Interviewer: The target is a DUF2188 domain-containing protein: MGKNQHVTPHKDGGWQVKGENNLRATVRTSTQAEAIERAREIARRQESELFIHGKNGRIRERDSYGNDPYPPKG

The starting antibody Fv is: VH: EVQLVESGGGLVKPGGSLKLSCAASGFTVSNFDMSWVRQSPEKRLEWVATIYRIGGLTYYPDSVKGRFTISRDNAKNTLYLQMSSLRSDDTAIYYCTREIMIKQKKGYWGQGTILTVSS VL: DIVVTQSPKFMSTSAGDRVSITCKARQDVYADLNWYQQKPGQSPKLLIYRASRRATGVPDRFTGSGSGTDFTLTISSVQSEDVADYFCQQDAFSTQTFGAGTKLELK

In silico complex, binder last:
């Protein structure tokens, strides 16, 4: 089971992708969109959760590639 | 039941524009990555657009980038493909698709709508 | 674009035969390769996702294998309802690529 992925703002500007509980970012990017793209690739491969943080550090969006967060009704 | 129903296809001259619609039922379109895939008269399948649920980010292959725009209207639960500068090699059946969810073990495709680009 | 080369283009076989269709990606797509079946007048139907996972309702005779760049769809005992076009698709990245297709017919 792979580690959940977090897209967070970097303290020195830009954005980063970091595995949950890792000390170092896996990827640093200039834009959130690029970080989301990279993080989605990792989370899909690992069948893990993807968390998108806002500029204030709070989680704004979540996506699950191991569990369906919005199961279909029919 | 999940259903995807495409509409808006037709006959268009080269250089023209057309907007396709995909009405979704049984799920909320903004909760899934949604795509358009086309099939040529020679039966070749080509992906032409995706909109991610996360961030609403959009992606296109070079063949349509700059000419096609995917969008969604959450109030109408509808996905769109706005096409411009159409060429004869855009002639195809256009399918609306929902991402494959690993735990649900299903892919969803609509029935398709036909676009013909001809002089 | 990640080119995916599918072979053979055309296959004629007898009922009960074992057949294999291959897809080769120009770069590592991990396990993110899907297989579809399309019968005349119908939309493509998902058979296999994540290289080897059978979609709901797909018979056991369909198996997918491979990872990285080389992938195979095997039908262990072809039946008459398996006459169709078959396509592979990589979806490992923000872009998607389909193979050119394989037409399966019975003799």
């Amino acid at each position: 089971m792979g580690k959940n992925q977090h897209v967070t703002p970097h303290k020195d500007g830009g954005w980063q992708v970091k595995g949950e509980n890792n000390l170092r970012a896996t990827v640093r990017t200039s834009t959130q969109a690029e970080a989301i793209e990279r993080a989605r690739e990792i989370a899909r491969r690992q069948e893990s959760e993807l968390f998108i943080h806002g500029k204030n550090g709070r989680i704004r969006e979540r996506d699950s590639y191991g569990n369906d967060p919005y199961p279909p009704k029919g | 039941e999940v259903q995807l129903v495409e509409s808006g296809g037709g006959l268009v001259k080269p250089g023209g524009s057309l907007k396709l619609s995909c009405a979704a039922s049984g799920f909320t379109v903004s909760n899934f990555d949604m795509s358009w895939v086309r099939q040529s008269p020679e039966k070749r399948l080509e992906w032409v657009a995706t909109i991610y649920r996360i961030g609403g980010l959009t992606y296109y292959p070079d063949s349509v980038k700059g000419r096609f725009t995917i969008s969604r209207d959450n109030a109408k639960n509808t996905l769109y493909l706005q096409m411009s500068s159409l060429r004869s090699d855009d002639t195809a059946i256009y399918y609306c698709t929902r991402e494959i969810m690993i735990k649900q073990k299903k892919g969803y495709w609509g029935q398709g709508t036909i676009l013909t680009v001809s002089s | 674009d990640i080119v995916v080369t599918q072979s053979p283009k055309f296959m004629s076989t007898s009922a009960g035969d074992r057949v294999s269709i291959t897809c080769k990606a120009r770069q590592d797509v991990y396990a993110d390769l899907n297989w579809y079946q399309q019968k005349p007048g119908q939309s493509p139907k998902l058979l296999i996702y994540r290289a080897s996972r059978r979609a709901t309702g797909v018979p056991d005779r369909f198996t997918g294998s491979g990872s990285g760049t080389d992938f195979t769809l095997t039908i262990s005992s072809v039946q008459s309802e398996d006459v169709a076009d078959y396509f592979c698709q990589q979806d490992a990245f923000s872009t998607q690529t389909f193979g050119a297709g394989t037409k399966l017919e019975l003799k």

Where do they meet?

Designer: Every structure and outcome here is computed, not measured. Numbering runs sequentially along each chain; I label antibody residues heavy or light, and the rest are the target's.

Along the target's helix, heavy L57 covers A33 and I36, while heavy D33 and light D91 form salt bridges with R40 and R44, respectively. Light R50 and light R53 pair with E47 in the following loop. Heavy I54 lies against I36 and the strand residues I52, E61 and D63.

Interviewer: The first trial is light R53→Y, replacing an arginine paired with target E47. What happens?

Designer: The swap is predicted to diminish binding, so the starting design remains the incumbent, our best so far. No reliable pose emerges, but tyrosine cannot form that salt bridge, and the lost charge is a plausible cause.

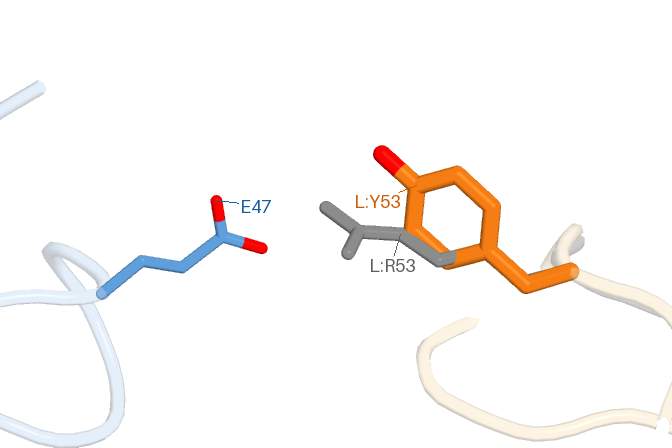
Light R53→Y beside target E47, with the old side chain gray, the new one orange and the target's residues blue. Here and below, any dashes link polar atoms that lie close in one sampled model; the text goes by what most predictions agree on, which may be fewer bonds.

Interviewer: What about heavy Y52→R + heavy I102→L + light Y30→S? Heavy Y52 rests on and hydrogen-bonds to target R40; the others lie against E47 and R45, respectively.

Designer: Predicted binding is about the same, and the incumbent stays. The new arrangement is too uncertain to read, so I cannot tell whether the swaps are individually neutral or cancel out.

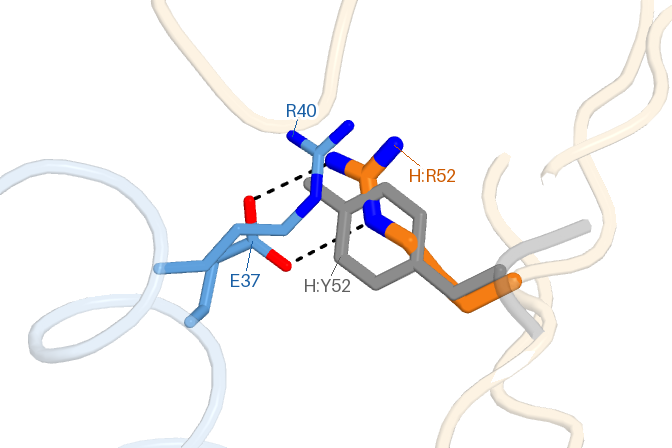
Heavy Y52→R with target E37 and R40.

Interviewer: Next is heavy F32→I + heavy Y52→V + light A92→N. Heavy F32 grazes target Y70, heavy Y52 holds R40, and light A92 brushes E41, R44 and R45.

Designer: Together they are predicted to diminish binding and are dropped. There is no dependable pose. Valine cannot make the tyrosine's hydrogen bond, which may matter, but any of the swaps could be responsible.

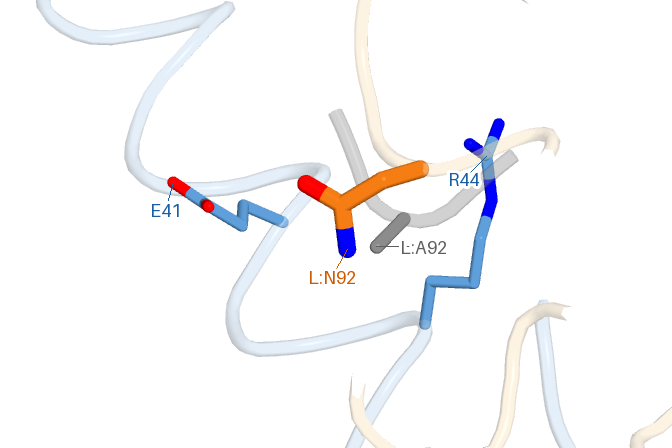
Light A92→N with target E41 and R44.

Interviewer: And light Y30→I alone, where the ring lies against target R45?

Designer: Modelled binding diminishes, so tyrosine stays. The new contacts are uncertain, but a branched side chain may be a poor substitute for a flat ring against arginine.

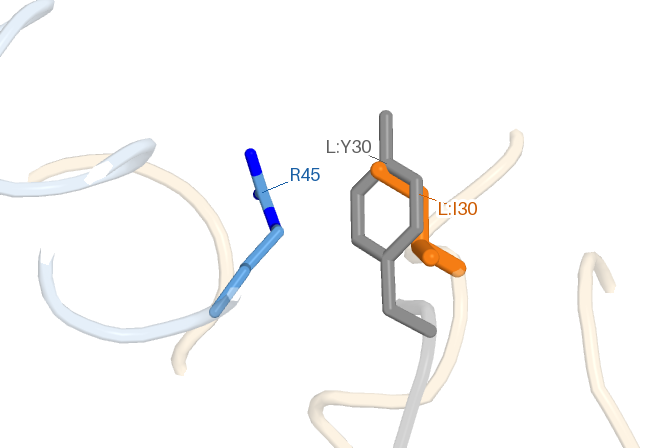
Light Y30→I beside target R45.

Interviewer: How does light Y30→A fare at that same R45 contact?

Designer: It too is predicted to diminish binding and is discarded, again without a trustworthy pose. Both single swaps fit the idea that target R45 favors an aromatic neighbor.

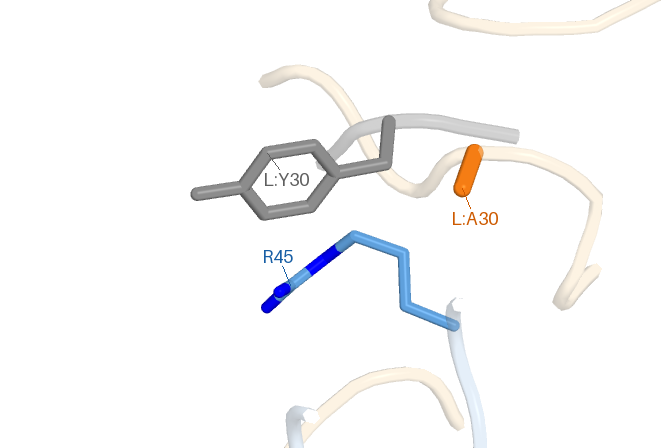
Light Y30→A beside target R45.

Interviewer: Heavy R53 rests against target D63 and forms a salt bridge with it. What does heavy R53→K do?

Designer: It is predicted to boost binding and gives us a new incumbent. Lysine preserves both interactions and adds a hydrogen bond to the backbone of target R62. Its compact charged tip may fit this strand more comfortably.

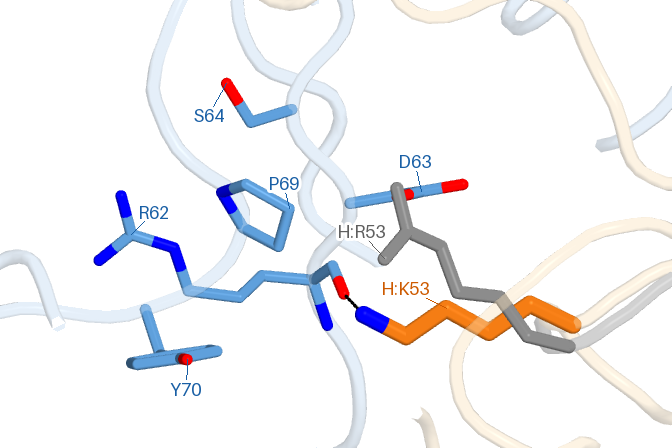
Heavy R53→K among target R62, D63, S64, P69 and Y70.

Interviewer: On that background, heavy I102→M replaces a side chain lying against target E47.

Designer: Expected binding is essentially unchanged, so isoleucine stays. Methionine only skims E47 and Y65, suggesting that close packing here contributes little.

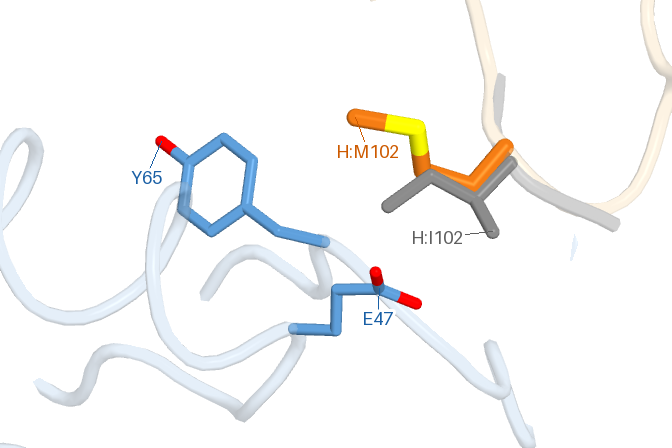
Heavy I102→M with target E47 and Y65.

Interviewer: Now take heavy Y52→R + heavy G55→L + heavy Y59→R. Heavy Y52 holds target R40, the glycine's backbone hydrogen-bonds to E61, and heavy Y59 leans on E37.

Designer: The combination is predicted to boost binding, and all three swaps enter the incumbent. The pose shifts. Heavy R52 forms a salt bridge with E37 while still touching R40, despite their like charges. Heavy R59 lies against E37, and heavy L55 lightly touches Q32, I36 and E61.

Elsewhere, light S94 gains a hydrogen bond to E41, while heavy K53 loses its packing against D63 and heavy I54 its packing against E61. Positive charge around E37 probably helps, though no swap can take individual credit.

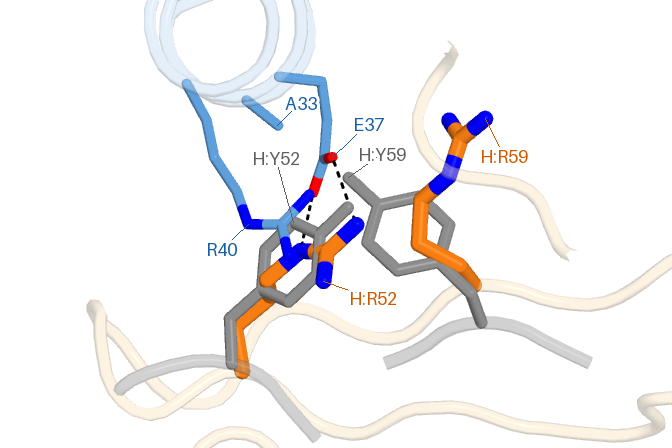
Heavy Y52→R + heavy Y59→R with target A33, E37 and R40.

Interviewer: What of heavy T28→S + heavy R59→K + light Y30→R? In order, the old residues graze target K73, lie against E37 and rest on R45.

Designer: Predicted binding diminishes sharply, and the incumbent stands. In a shifted pose, heavy S28 has no stable contact, heavy K59 still meets E37, and light R50 loses its packing against E47. Light R30 puts positive charge against R45. That repulsion is a reasonable suspect, but the trial does not isolate it.

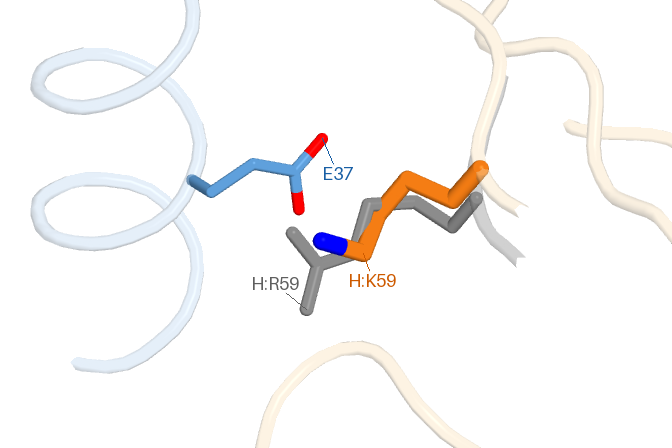
Heavy R59→K beside target E37.

Interviewer: Heavy F32 now rests on target P72. What follows from heavy F32→W?

Designer: Computed binding stays about level, and phenylalanine is retained. Tryptophan only brushes P72, so the larger ring seems to find no useful extra surface.

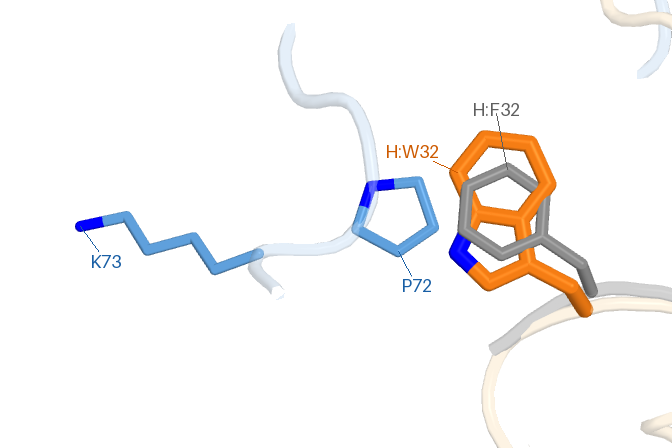
Heavy F32→W with target P72 and K73.

Interviewer: And heavy M101→K, where methionine just reaches target D68?

Designer: This swap is predicted to boost binding and joins the incumbent. Lysine forms a salt bridge with D63 and a hydrogen bond to the backbone of S64. Heavy I54 gains packing against L50, and heavy L55 against E61. Heavy D33 also comes near the like-charged D63, so lysine may help partly by offsetting a cluster of negative charges.

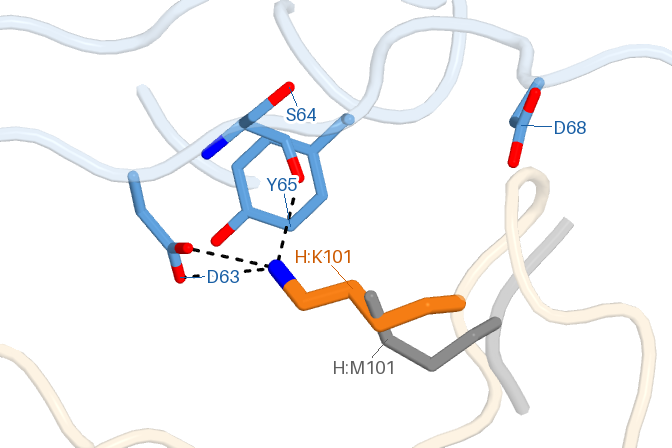
Heavy M101→K among target D63, S64, Y65 and D68.

Interviewer: Heavy I54 now touches target I36, L50, I52, E61 and D63. How does heavy I54→T turn out?

Designer: It is predicted to diminish binding and is not kept. Threonine holds on to only I36 and I52. Smaller and more polar, it probably covers this largely hydrophobic patch less well.

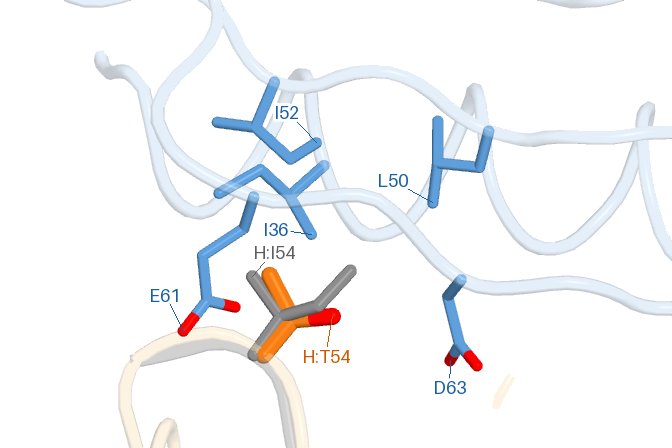
Heavy I54→T among target I36, L50, I52, E61 and D63.

Interviewer: Light F93→Y adds a hydroxyl to the ring lying against target E41. What is the result?

Designer: There is little change in predicted binding, so the incumbent carries on. Tyrosine makes only glancing contact with E41, and its hydroxyl apparently finds no useful partner.

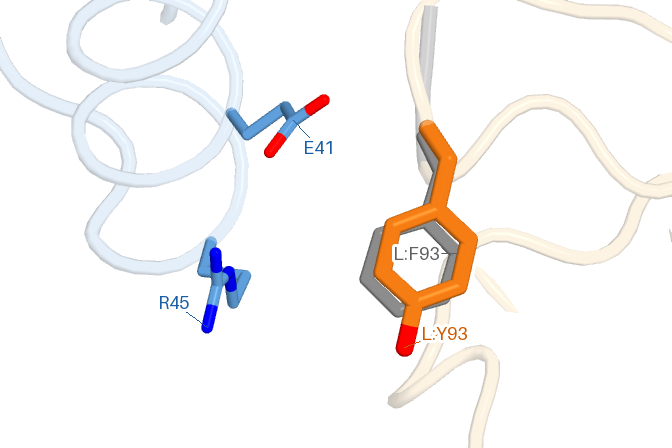
Light F93→Y with target E41 and R45.

Interviewer: What about heavy L55→V, where leucine rests against target E61?

Designer: That is predicted to diminish binding greatly, so leucine stays. Valine only grazes I36 and E61, and heavy I54 loses its packing against L50. Shorter reach and branching next to the backbone may unsettle the loop, though the contacts hardly explain so large a drop.

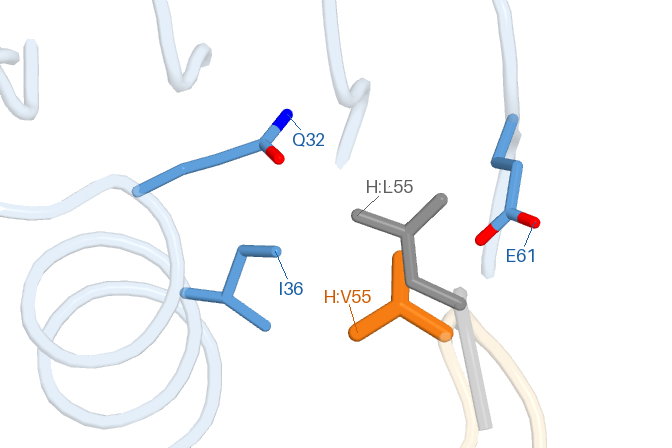
Heavy L55→V with target Q32, I36 and E61.

Interviewer: Consider heavy K53→R + heavy L55→G + light A92→L. The lysine hydrogen-bonds to the backbone of target R62, the leucine meets E61, and the alanine brushes E41 and R44.

Designer: Modelled binding diminishes steeply, and none is carried forward. Yet heavy R53 keeps the backbone bond and forms salt bridges with E61 and D63, light L92 settles against E41 and R45, and light Y30 gains a hydrogen bond to R45. Heavy R59 is also no longer near the like-charged R38.

Against that, heavy G55 has no lasting contact, and heavy I54 loses its packing against D63. A looser heavy-chain loop might outweigh the gains, but the cause is unresolved. Extra salt bridges do not guarantee a better prediction.

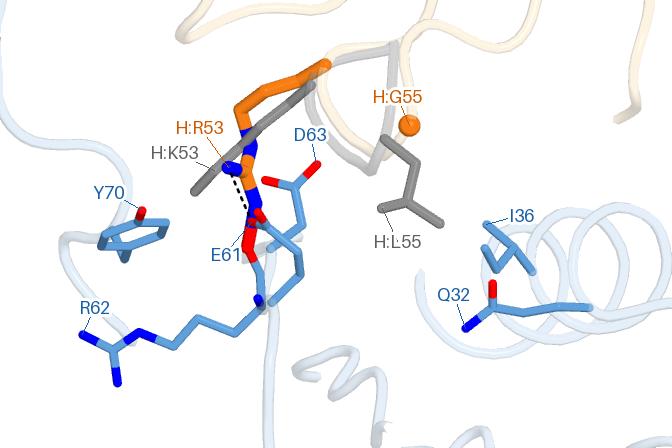
Heavy K53→R + heavy L55→G with target Q32, I36, E61, R62, D63 and Y70.

Interviewer: And light F93→R, replacing the ring against target E41?

Designer: Predicted binding holds roughly steady, leaving the incumbent in place. Arginine merely skims E41 without forming a salt bridge, so an opposite charge nearby seems insufficient without suitable geometry.

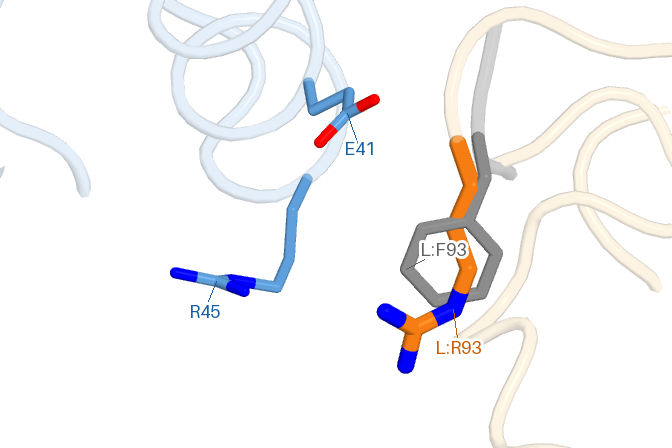
Light F93→R with target E41 and R45.

Interviewer: Which design comes out best overall?

Designer: The one carrying heavy Y52→R + heavy R53→K + heavy G55→L + heavy Y59→R + heavy M101→K. Together these are predicted to boost binding greatly over the start, with moderate confidence in the modelled interface.

Its sequence is: VH: EVQLVESGGGLVKPGGSLKLSCAASGFTVSNFDMSWVRQSPEKRLEWVATIRKILGLTRYPDSVKGRFTISRDNAKNTLYLQMSSLRSDDTAIYYCTREIKIKQKKGYWGQGTILTVSS VL: DIVVTQSPKFMSTSAGDRVSITCKARQDVYADLNWYQQKPGQSPKLLIYRASRRATGVPDRFTGSGSGTDFTLTISSVQSEDVADYFCQQDAFSTQTFGAGTKLELK

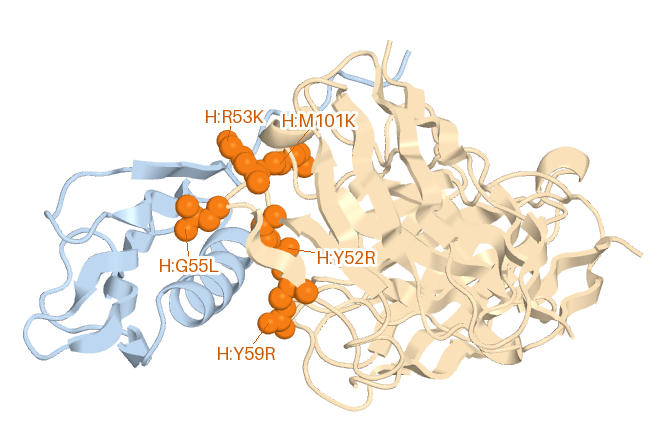
The whole final complex, with the target pale blue, the binder pale orange and side chains that differ from the start as orange spheres.

Interviewer: What does this target want from a binder?

Designer: The predictions favor well-placed positive charge around its acidic residues. The clearest evidence is for lysines at heavy 53 and heavy 101, which reach the strand backbone on either side of target D63. Arginine at light 53 suits E47. Arginines at heavy 52 and heavy 59 meet E37, though they gain only as part of a combination.

The predictions also favor isoleucine at heavy 54 over target I36, L50 and I52, leucine at heavy 55, and tyrosine at light 30 against R45. Heavy D33, heavy L57, light R50, light D91 and light S94 supply further contacts, but no trial tests them.

Heavy 32, heavy 102 and light 93 tolerate the single swaps tried, without gain. For predicted binding, the changes to avoid are shrinking heavy I54 or heavy L55, removing the ring of light Y30, and taking the charge from light R53.